Designing a minibinder against a bacterial type 11 methyltransferase

The target is a bacterial methyltransferase type 11, or possibly one domain of it: MNSDLYDSKTAENYFSNPRKEMLVFLPEKCTRLLDVGCGGGDFGALVKAEKKAEVWGVDLSSRAIESAIGKLDHAILGEFSPATALPDNYFDVITFNDSLEHFPDPMPALQLCKAKLAPGGCIICSLPNVRYIDNVMHFLIDMDWKYQDAGILDYTHLRFFTKKSMERWFVDAGYKIESITGIKPHYWSGKKIFLLRLFFGKYVEDMKYLNYVVIAKL

The starting binder is: GLYERFMDTQLRMLIAIEQMDPDGNNPEDDRRVIAVAEELLAVSKQMDAALGLDPDAPDDPADDSGTALQRLARHMTYASRIAIRRLEASQ

Structure prediction before any mutation:
Amino acid sequence: MNSDLYDSKTAENYFSNPRKEMLVFLPEKCTRLLDVGCGGGDFGALVKAEKKAEVWGVDLSSRAIESAIGKLDHAILGEFSPATALPDNYFDVITFNDSLEHFPDPMPALQLCKAKLAPGGCIICSLPNVRYIDNVMHFLIDMDWKYQDAGILDYTHLRFFTKKSMERWFVDAGYKIESITGIKPHYWSGKKIFLLRLFFGKYVEDMKYLNYVVIAKL
Amino acid sequence: GLYERFMDTQLRMLIAIEQMDPDGNNPEDDRRVIAVAEELLAVSKQMDAALGLDPDAPDDPADDSGTALQRLARHMTYASRIAIRRLEASQ
Repeated sequence: MNSDLYDSKTAENYFSNPRKEMLVFLPEKCTRLLDVGCGGGDFGALVKAEKKAEVWGVDLSSRAIESAIGKLDHAILGEFSPATALPDNYFDVITFNDSLEHFPDPMPALQLCKAKLAPGGCIICSLPNVRYIDNVMHFLIDMDWKYQDAGILDYTHLRFFTKKSMERWFVDAGYKIESITGIKPHYWSGKKIFLLRLFFGKYVEDMKYLNYVVIAKL
Repeated sequence: GLYERFMDTQLRMLIAIEQMDPDGNNPEDDRRVIAVAEELLAVSKQMDAALGLDPDAPDDPADDSGTALQRLARHMTYASRIAIRRLEASQ
């Protein structure tokens, strides 16, 4: 991630997103959590409140970390890399809440997590779904890939994922997939859902969800 | 050719469904989907015939025999009939 490009984002609340919908994916035992791409720390603050967990955060944005310092137990400005001052064999949970798509190569990050996870720990990763129906229709009908300031085609996204490619990245990195769950479903009427399933069945089921969440373990 | 029309009409069906109002209550949307479904039905029956299938065979949604293209053509025939029936009943 080019930190100057990422840090230049001026969108309202780009770095201030609590991601409350991700709490349901946390394991019952969650005592030490690392949030990679923690933004301003709002998610970590929710985790501290809900789980009484020790929460660490890493983010490239200096503006975000300035906010996160007051919310998290540890807020670290910089890349998620082997040089980052993180304890080994320590975290019950490592989260990537729509952050892994900003990595030019997600594989080193997934490999680094192996050293940082405690025994029995897991990764919880949410990613934008490039097959989301609005994006597929944009690609097919507008014949375009129009980068935006936010959303699936956010100009700071360096990697694009489908449900299948998300699974493949984790399996290739040596993880077992515990679950993969669609979230933020498109609103469709019963008639519209019926017709889509009638004609296209399995080929459109993954298009309903704006994001997928993977839970993966070693 | 026939194959290109078959693929084009399927894409047009996807577009027509996606363009329906979110609440599903616009009769003009239903009419557009019916019109595309009638066109897809005609093309998919021509595909059945070109692929050595009986275009007038009764629908059997459990039948998974044949090539991938044969299965797709049978499926589009079935789906088009169902869509026309259901949406015309609501007109």

Every structure and binding outcome here is a computed prediction, not a measurement.

Problem: Do the binder substitutions L14F, D30E and A79G help or hurt?

Solution: They are predicted to hurt, so the starting design remains the parent. In helix 1, Phe14 adds target Ile133 and Leu196 to the leucine's contacts, while Glu30 in helix 2 preserves the salt bridge to target Lys191. In helix 3, Gly79 nearly loses touch with target Leu198 and Phe199. Lost packing and glycine's poor helix propensity may outweigh the gains.

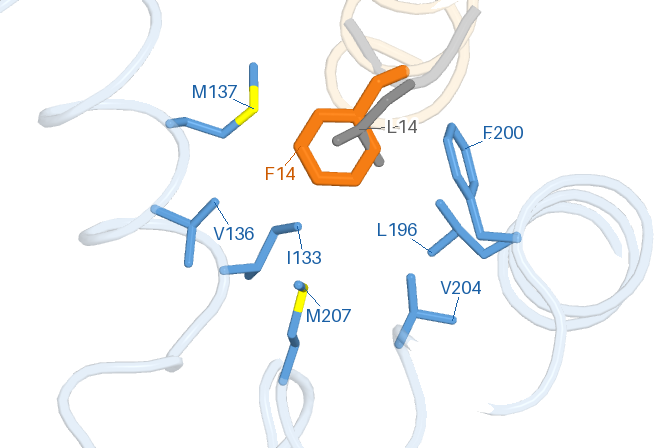
L14F near target Ile133, Met137, Leu196 and Phe200, with the old side chain gray, the new one orange and the target's residues blue. The close-ups each come from a single predicted structure, whose polar contacts are dashed; a bond that most other predictions lack is treated as absent in the text.

Problem: M13I, L14M and A79I: keep or toss?

Solution: Keep; predicted binding improves, and this design becomes the parent. Ile13 retains target Phe199 but gives up Phe200, and Met14 retains target Phe200 but gives up Met137. Ile79 meets target Leu198 and Phe199 as alanine did, with more hydrophobic surface to offer. That could explain the gain, though no substitution is tested alone.

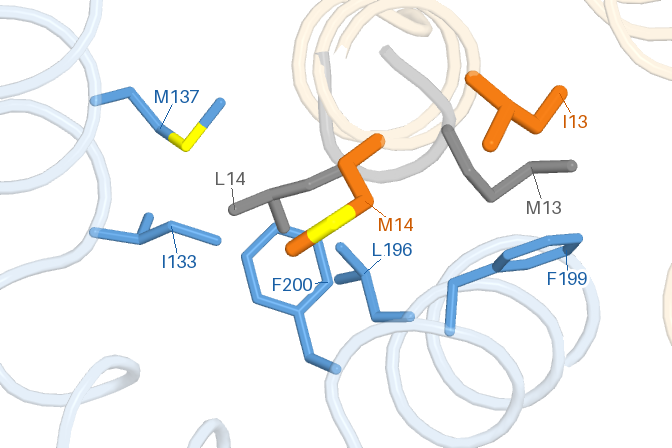
L14M and M13I beside target Met137, Phe199 and Phe200.

Problem: What is the expected outcome of I17R, I79A and A83L?

Solution: Probably much weaker binding. The binder cannot be placed reliably, so its new contacts are unknown. In the parent, all three positions touch target Phe199, and Ile17 also lies against target Leu195 and Leu196. A charged arginine would plausibly suit that oily patch poorly.

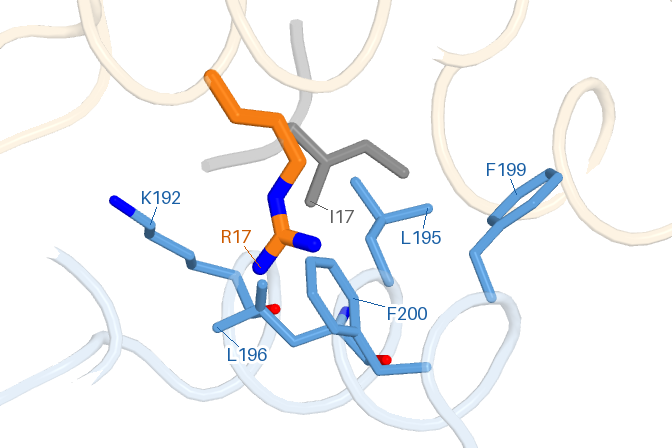
I17R overlaid on the parent's pose, near target Leu195, Leu196 and Phe199.

Problem: How would E18I, M20L and P22T change engagement with the target?

Solution: They weaken modelled engagement. Ile18 removes a negative charge near target Asp134 and reaches target Phe200, which looks favorable. In the loop after helix 1, however, Leu20 loses the methionine's packing against target Lys191 and Leu195, and Thr22 keeps only part of the hydrogen bonding to target Ser189. The loop losses may dominate.

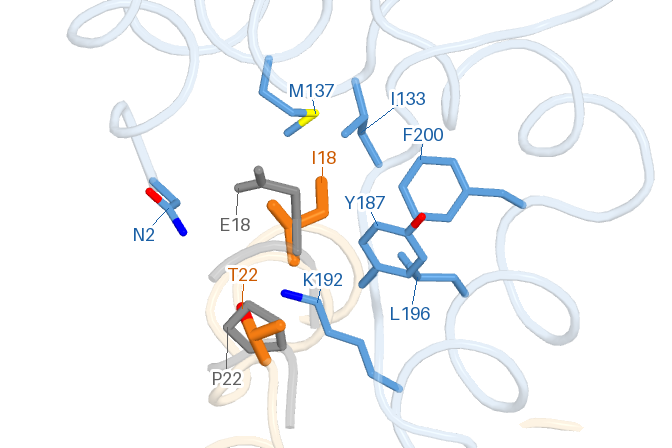
E18I and P22T with target Ile133, Met137, Tyr187 and Phe200.

Problem: Does I82W help or hurt?

Solution: It hurts badly in the prediction. Trp82 in helix 3 rests against target Phe194 and Leu198, just as isoleucine did. Contacts shift elsewhere: binder Met14 gains target Met137, for instance, while binder Arg86 loses target Lys191. The bulky ring may change how the binder sits, but the contacts do not explain so large a drop.

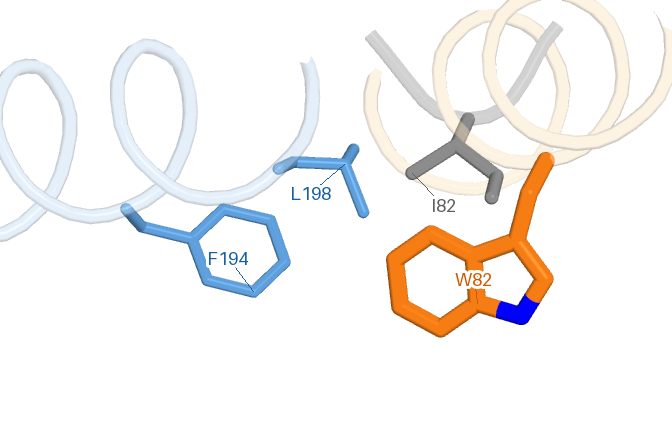
I82W beside target Phe194 and Leu198.

Problem: Q19R and P22E: keep or toss, as far as binding goes?

Solution: Keep; computed binding improves, making this the new parent. Position 19 stays peripheral, grazing target Ile141 instead of Lys192. Glu22 preserves the proline's backbone bonds to target Ser189, packs against target His186 and Trp188, and hydrogen-bonds to His186 and the backbone of target Tyr187. This polar fit between loops seems the likelier source of the gain.

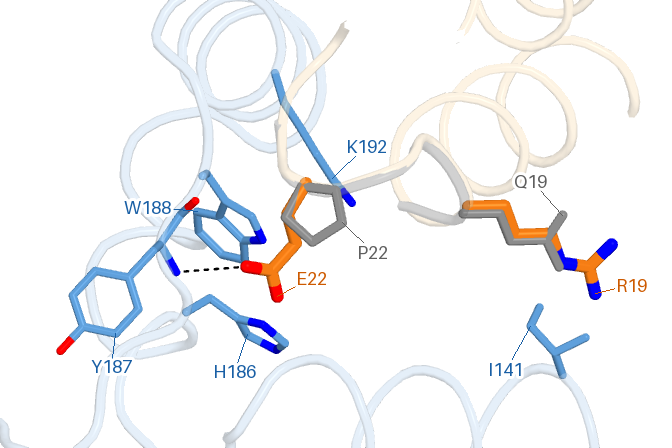
P22E and Q19R with target Ile141, His186, Tyr187 and Trp188.

Problem: What should we expect from I17L, M20R and I79K?

Solution: Probably greatly diminished binding. No trustworthy bound arrangement emerges. In the parent, Met20 lies along target Lys191, Lys192 and Leu195, and Ile79 covers target Leu198 and Phe199. Positive charges beside lysines and on a hydrophobic patch are plausible culprits, and the milder I17L cannot be judged separately.

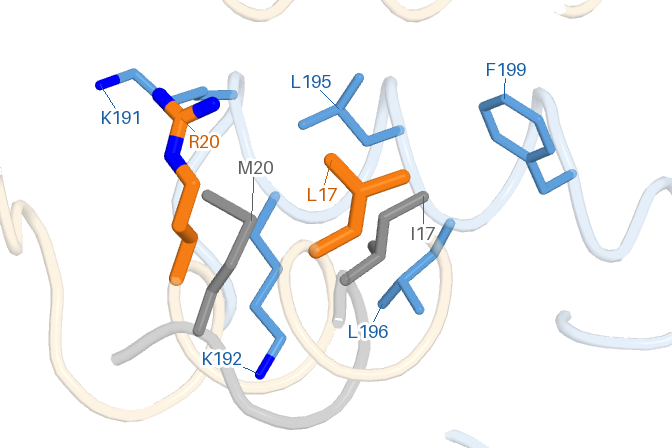
I17L and M20R overlaid on the parent's pose, near target Lys191, Lys192, Leu195 and Phe199.

Problem: How would E22P and L40D alter the binder's engagement?

Solution: They are predicted to weaken it sharply. Pro22 keeps a backbone bond to target Ser189 but loses the contacts with target His186, Tyr187 and Trp188. In helix 2, Leu40 only brushed target Phe199, and Asp40 makes no lasting contact. Its charge might also disturb the binder's own packing.

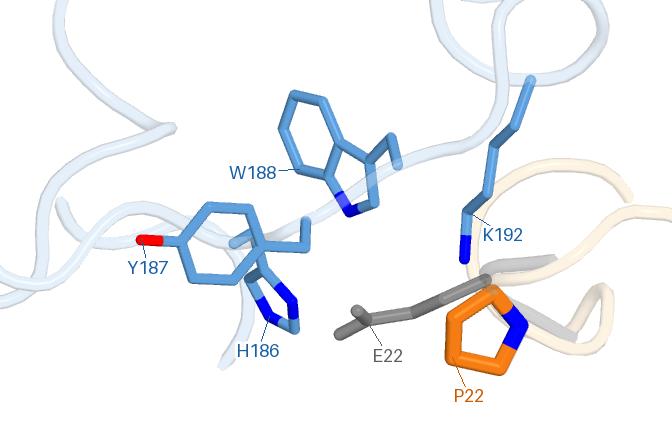
E22P beside target His186, Tyr187 and Trp188.

Problem: Is D23P a help or a hindrance?

Solution: A major hindrance to predicted binding. Either residue at this loop position merely grazes target Ser189. Its neighbor Glu22, though, gains a salt bridge to target Lys192 while losing its packing on target His186 and some hydrogen bonding to the target loop. Proline's rigid backbone may pull that neighbor out of place.

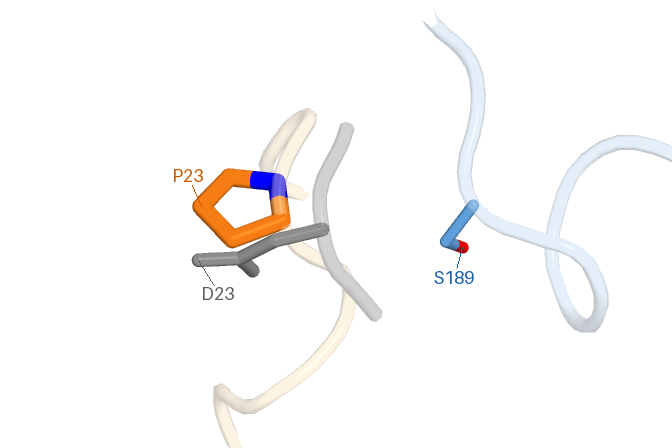
D23P next to target Ser189.

Problem: D30Q, I79M and R86F: keep or toss?

Solution: Toss; modelled binding is far worse. Gln30 gives up the salt bridge to target Lys191. In helix 3, Met79 keeps the isoleucine's partners, and Phe86 meets target Lys191 and Phe194 as arginine did. The binder loop gains hydrogen bonds to Lys191, but its Glu22 lets go of target His186. Either polar loss could contribute.

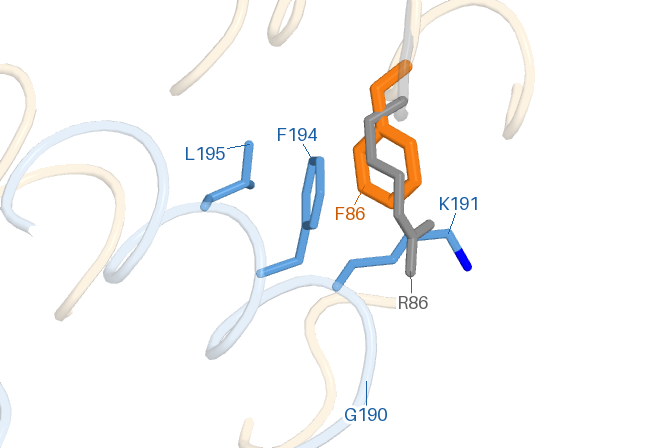
R86F with target Lys191, Phe194 and Leu195.

Problem: What is the expected binding outcome of E18Y?

Solution: Probably improved binding, and this design becomes the parent. Glu18 in helix 1 held a negative charge close to target Asp134. Neutral Tyr18 packs against that aspartate while retaining target Ile133, Met137 and the backbone hydrogen bond to Lys192. Binder Leu11 and Ile15 also pick up target Leu140 and Met137, respectively. Relieved repulsion and broader packing probably both help.

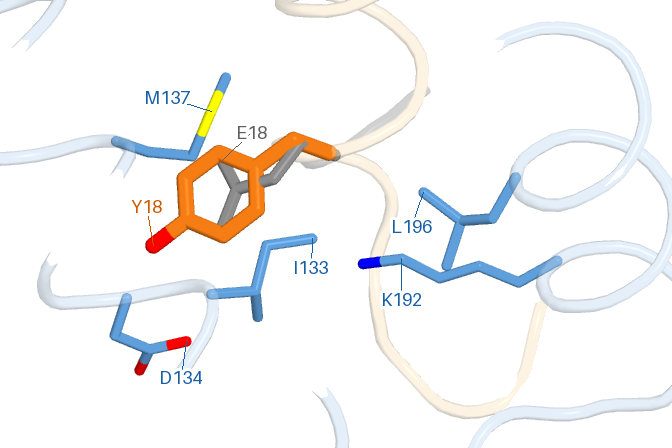
E18Y among target Ile133, Asp134, Met137 and Lys192.

Problem: What would I17V, R19W and A83F do to engagement?

Solution: They greatly weaken it in the prediction. The shorter Val17 no longer reaches target Phe199, and Phe83 meets target Leu195 and Leu198 where alanine met Phe199. Trp19 remains marginal. Although binder Met14 now reaches Phe199, the fit around that ring may have suffered.

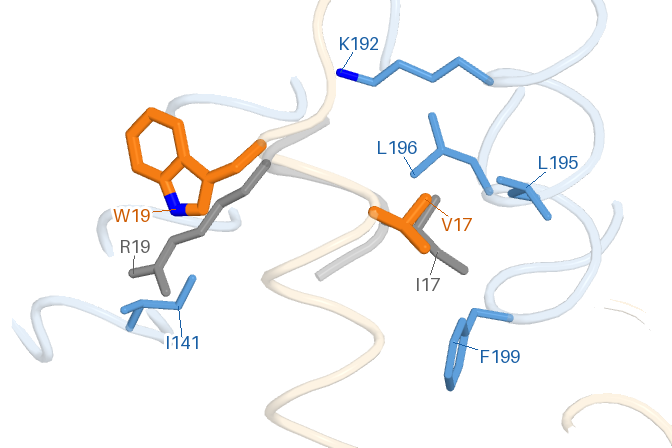
I17V and R19W with target Lys192, Leu195, Leu196 and Phe199.

Problem: Does D23E help or hurt?

Solution: Neither; predicted binding is about the same, and the parent stays. Both acids only skim target Ser189, though binder Ser90 loses a hydrogen bond to target Lys191. This tolerance suggests that proline's trouble here comes from its backbone constraint or its lack of charge.

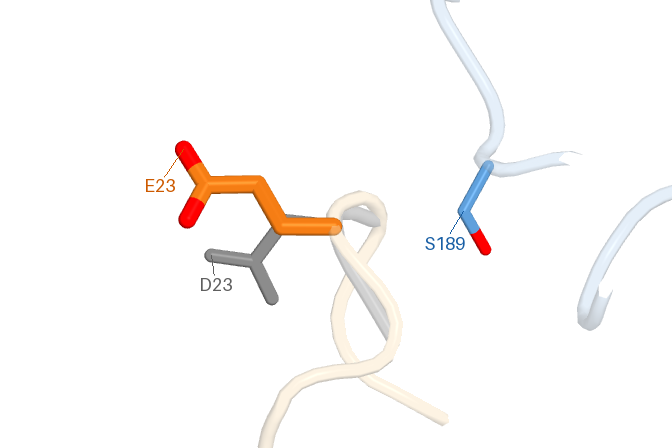
D23E next to target Ser189.

Problem: Should we keep or toss M14F, I79A and R86E?

Solution: Toss; computed binding worsens. Phe14 spreads beyond target Phe200 onto Met137, Leu140, Leu196, Val204 and Met207. Yet Ala79 offers less surface to target Leu198 and Phe199, Glu86 loses the arginine's packing on target Lys191, and binder Glu22 loses target His186. Wider contact at one position apparently does not offset the rest.

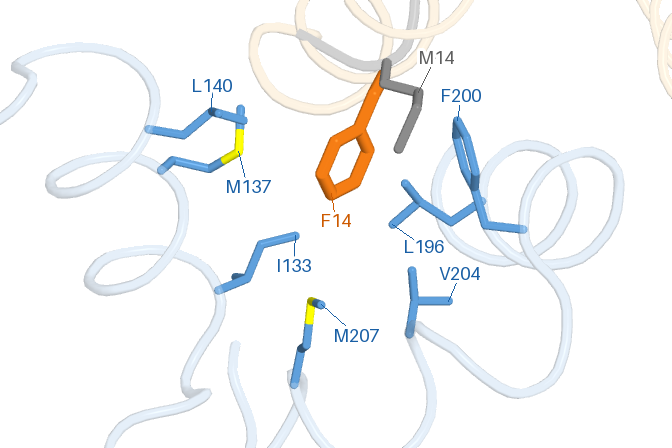
M14F among target Met137, Leu140, Leu196, Phe200, Val204 and Met207.

Problem: What outcome is expected from M20Y and D21V?

Solution: Probably diminished binding. Tyr20 stays against target Lys191 and Lys192 and adds a hydrogen bond to Lys191, but loses target Leu195, as Leu20 did. Val21 drops the aspartate's faint contact with target Lys192. Flexible methionine may span this site better, though valine could also disturb the loop.

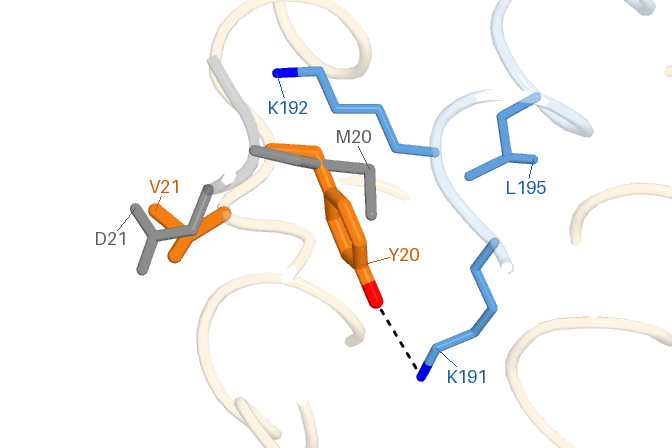
M20Y and D21V with target Lys191, Lys192 and Leu195.

The best design carries M13I, L14M, E18Y, Q19R, P22E and A79I, and is predicted to bind far better than the starting one. Its sequence is: GLYERFMDTQLRIMIAIYRMDEDGNNPEDDRRVIAVAEELLAVSKQMDAALGLDPDAPDDPADDSGTALQRLARHMTYISRIAIRRLEASQ

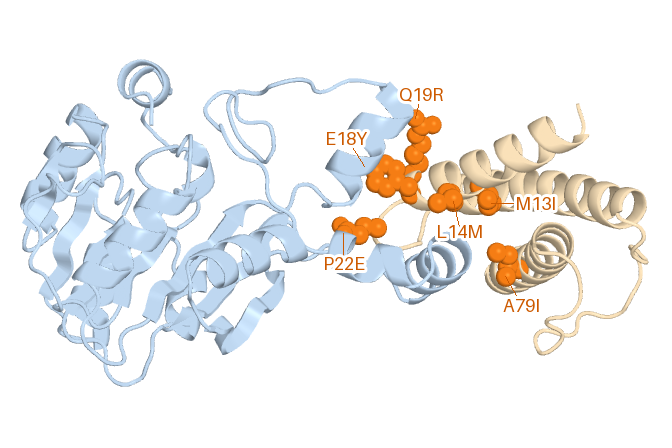
The final complex, with the target pale blue, the binder pale orange and the side chains that differ from the start as orange spheres.

The predictions favor a binder that covers target Leu195, Leu196, Leu198, Phe199 and Phe200 with nonaromatic, hydrophobic side chains: isoleucine at 13, 17, 79 and 82, methionine at 14 and a small alanine at 83. Beside target Asp134, they prefer tyrosine to glutamate at binder position 18. They also favor binder Met20 spanning target Lys191, Lys192 and Leu195, binder Glu22 bonding to the target loop from His186 to Ser189, and binder Asp30 pairing with target Lys191.

They most clearly disfavor tryptophan at 82 and proline at 23, each tested alone. Less certainly, because the substitutions come in groups, they argue against charge at 17, 40 or 79, smaller side chains at 17 or 79, phenylalanine at 14, bulk at 83, and replacing binder Met20 or Arg86.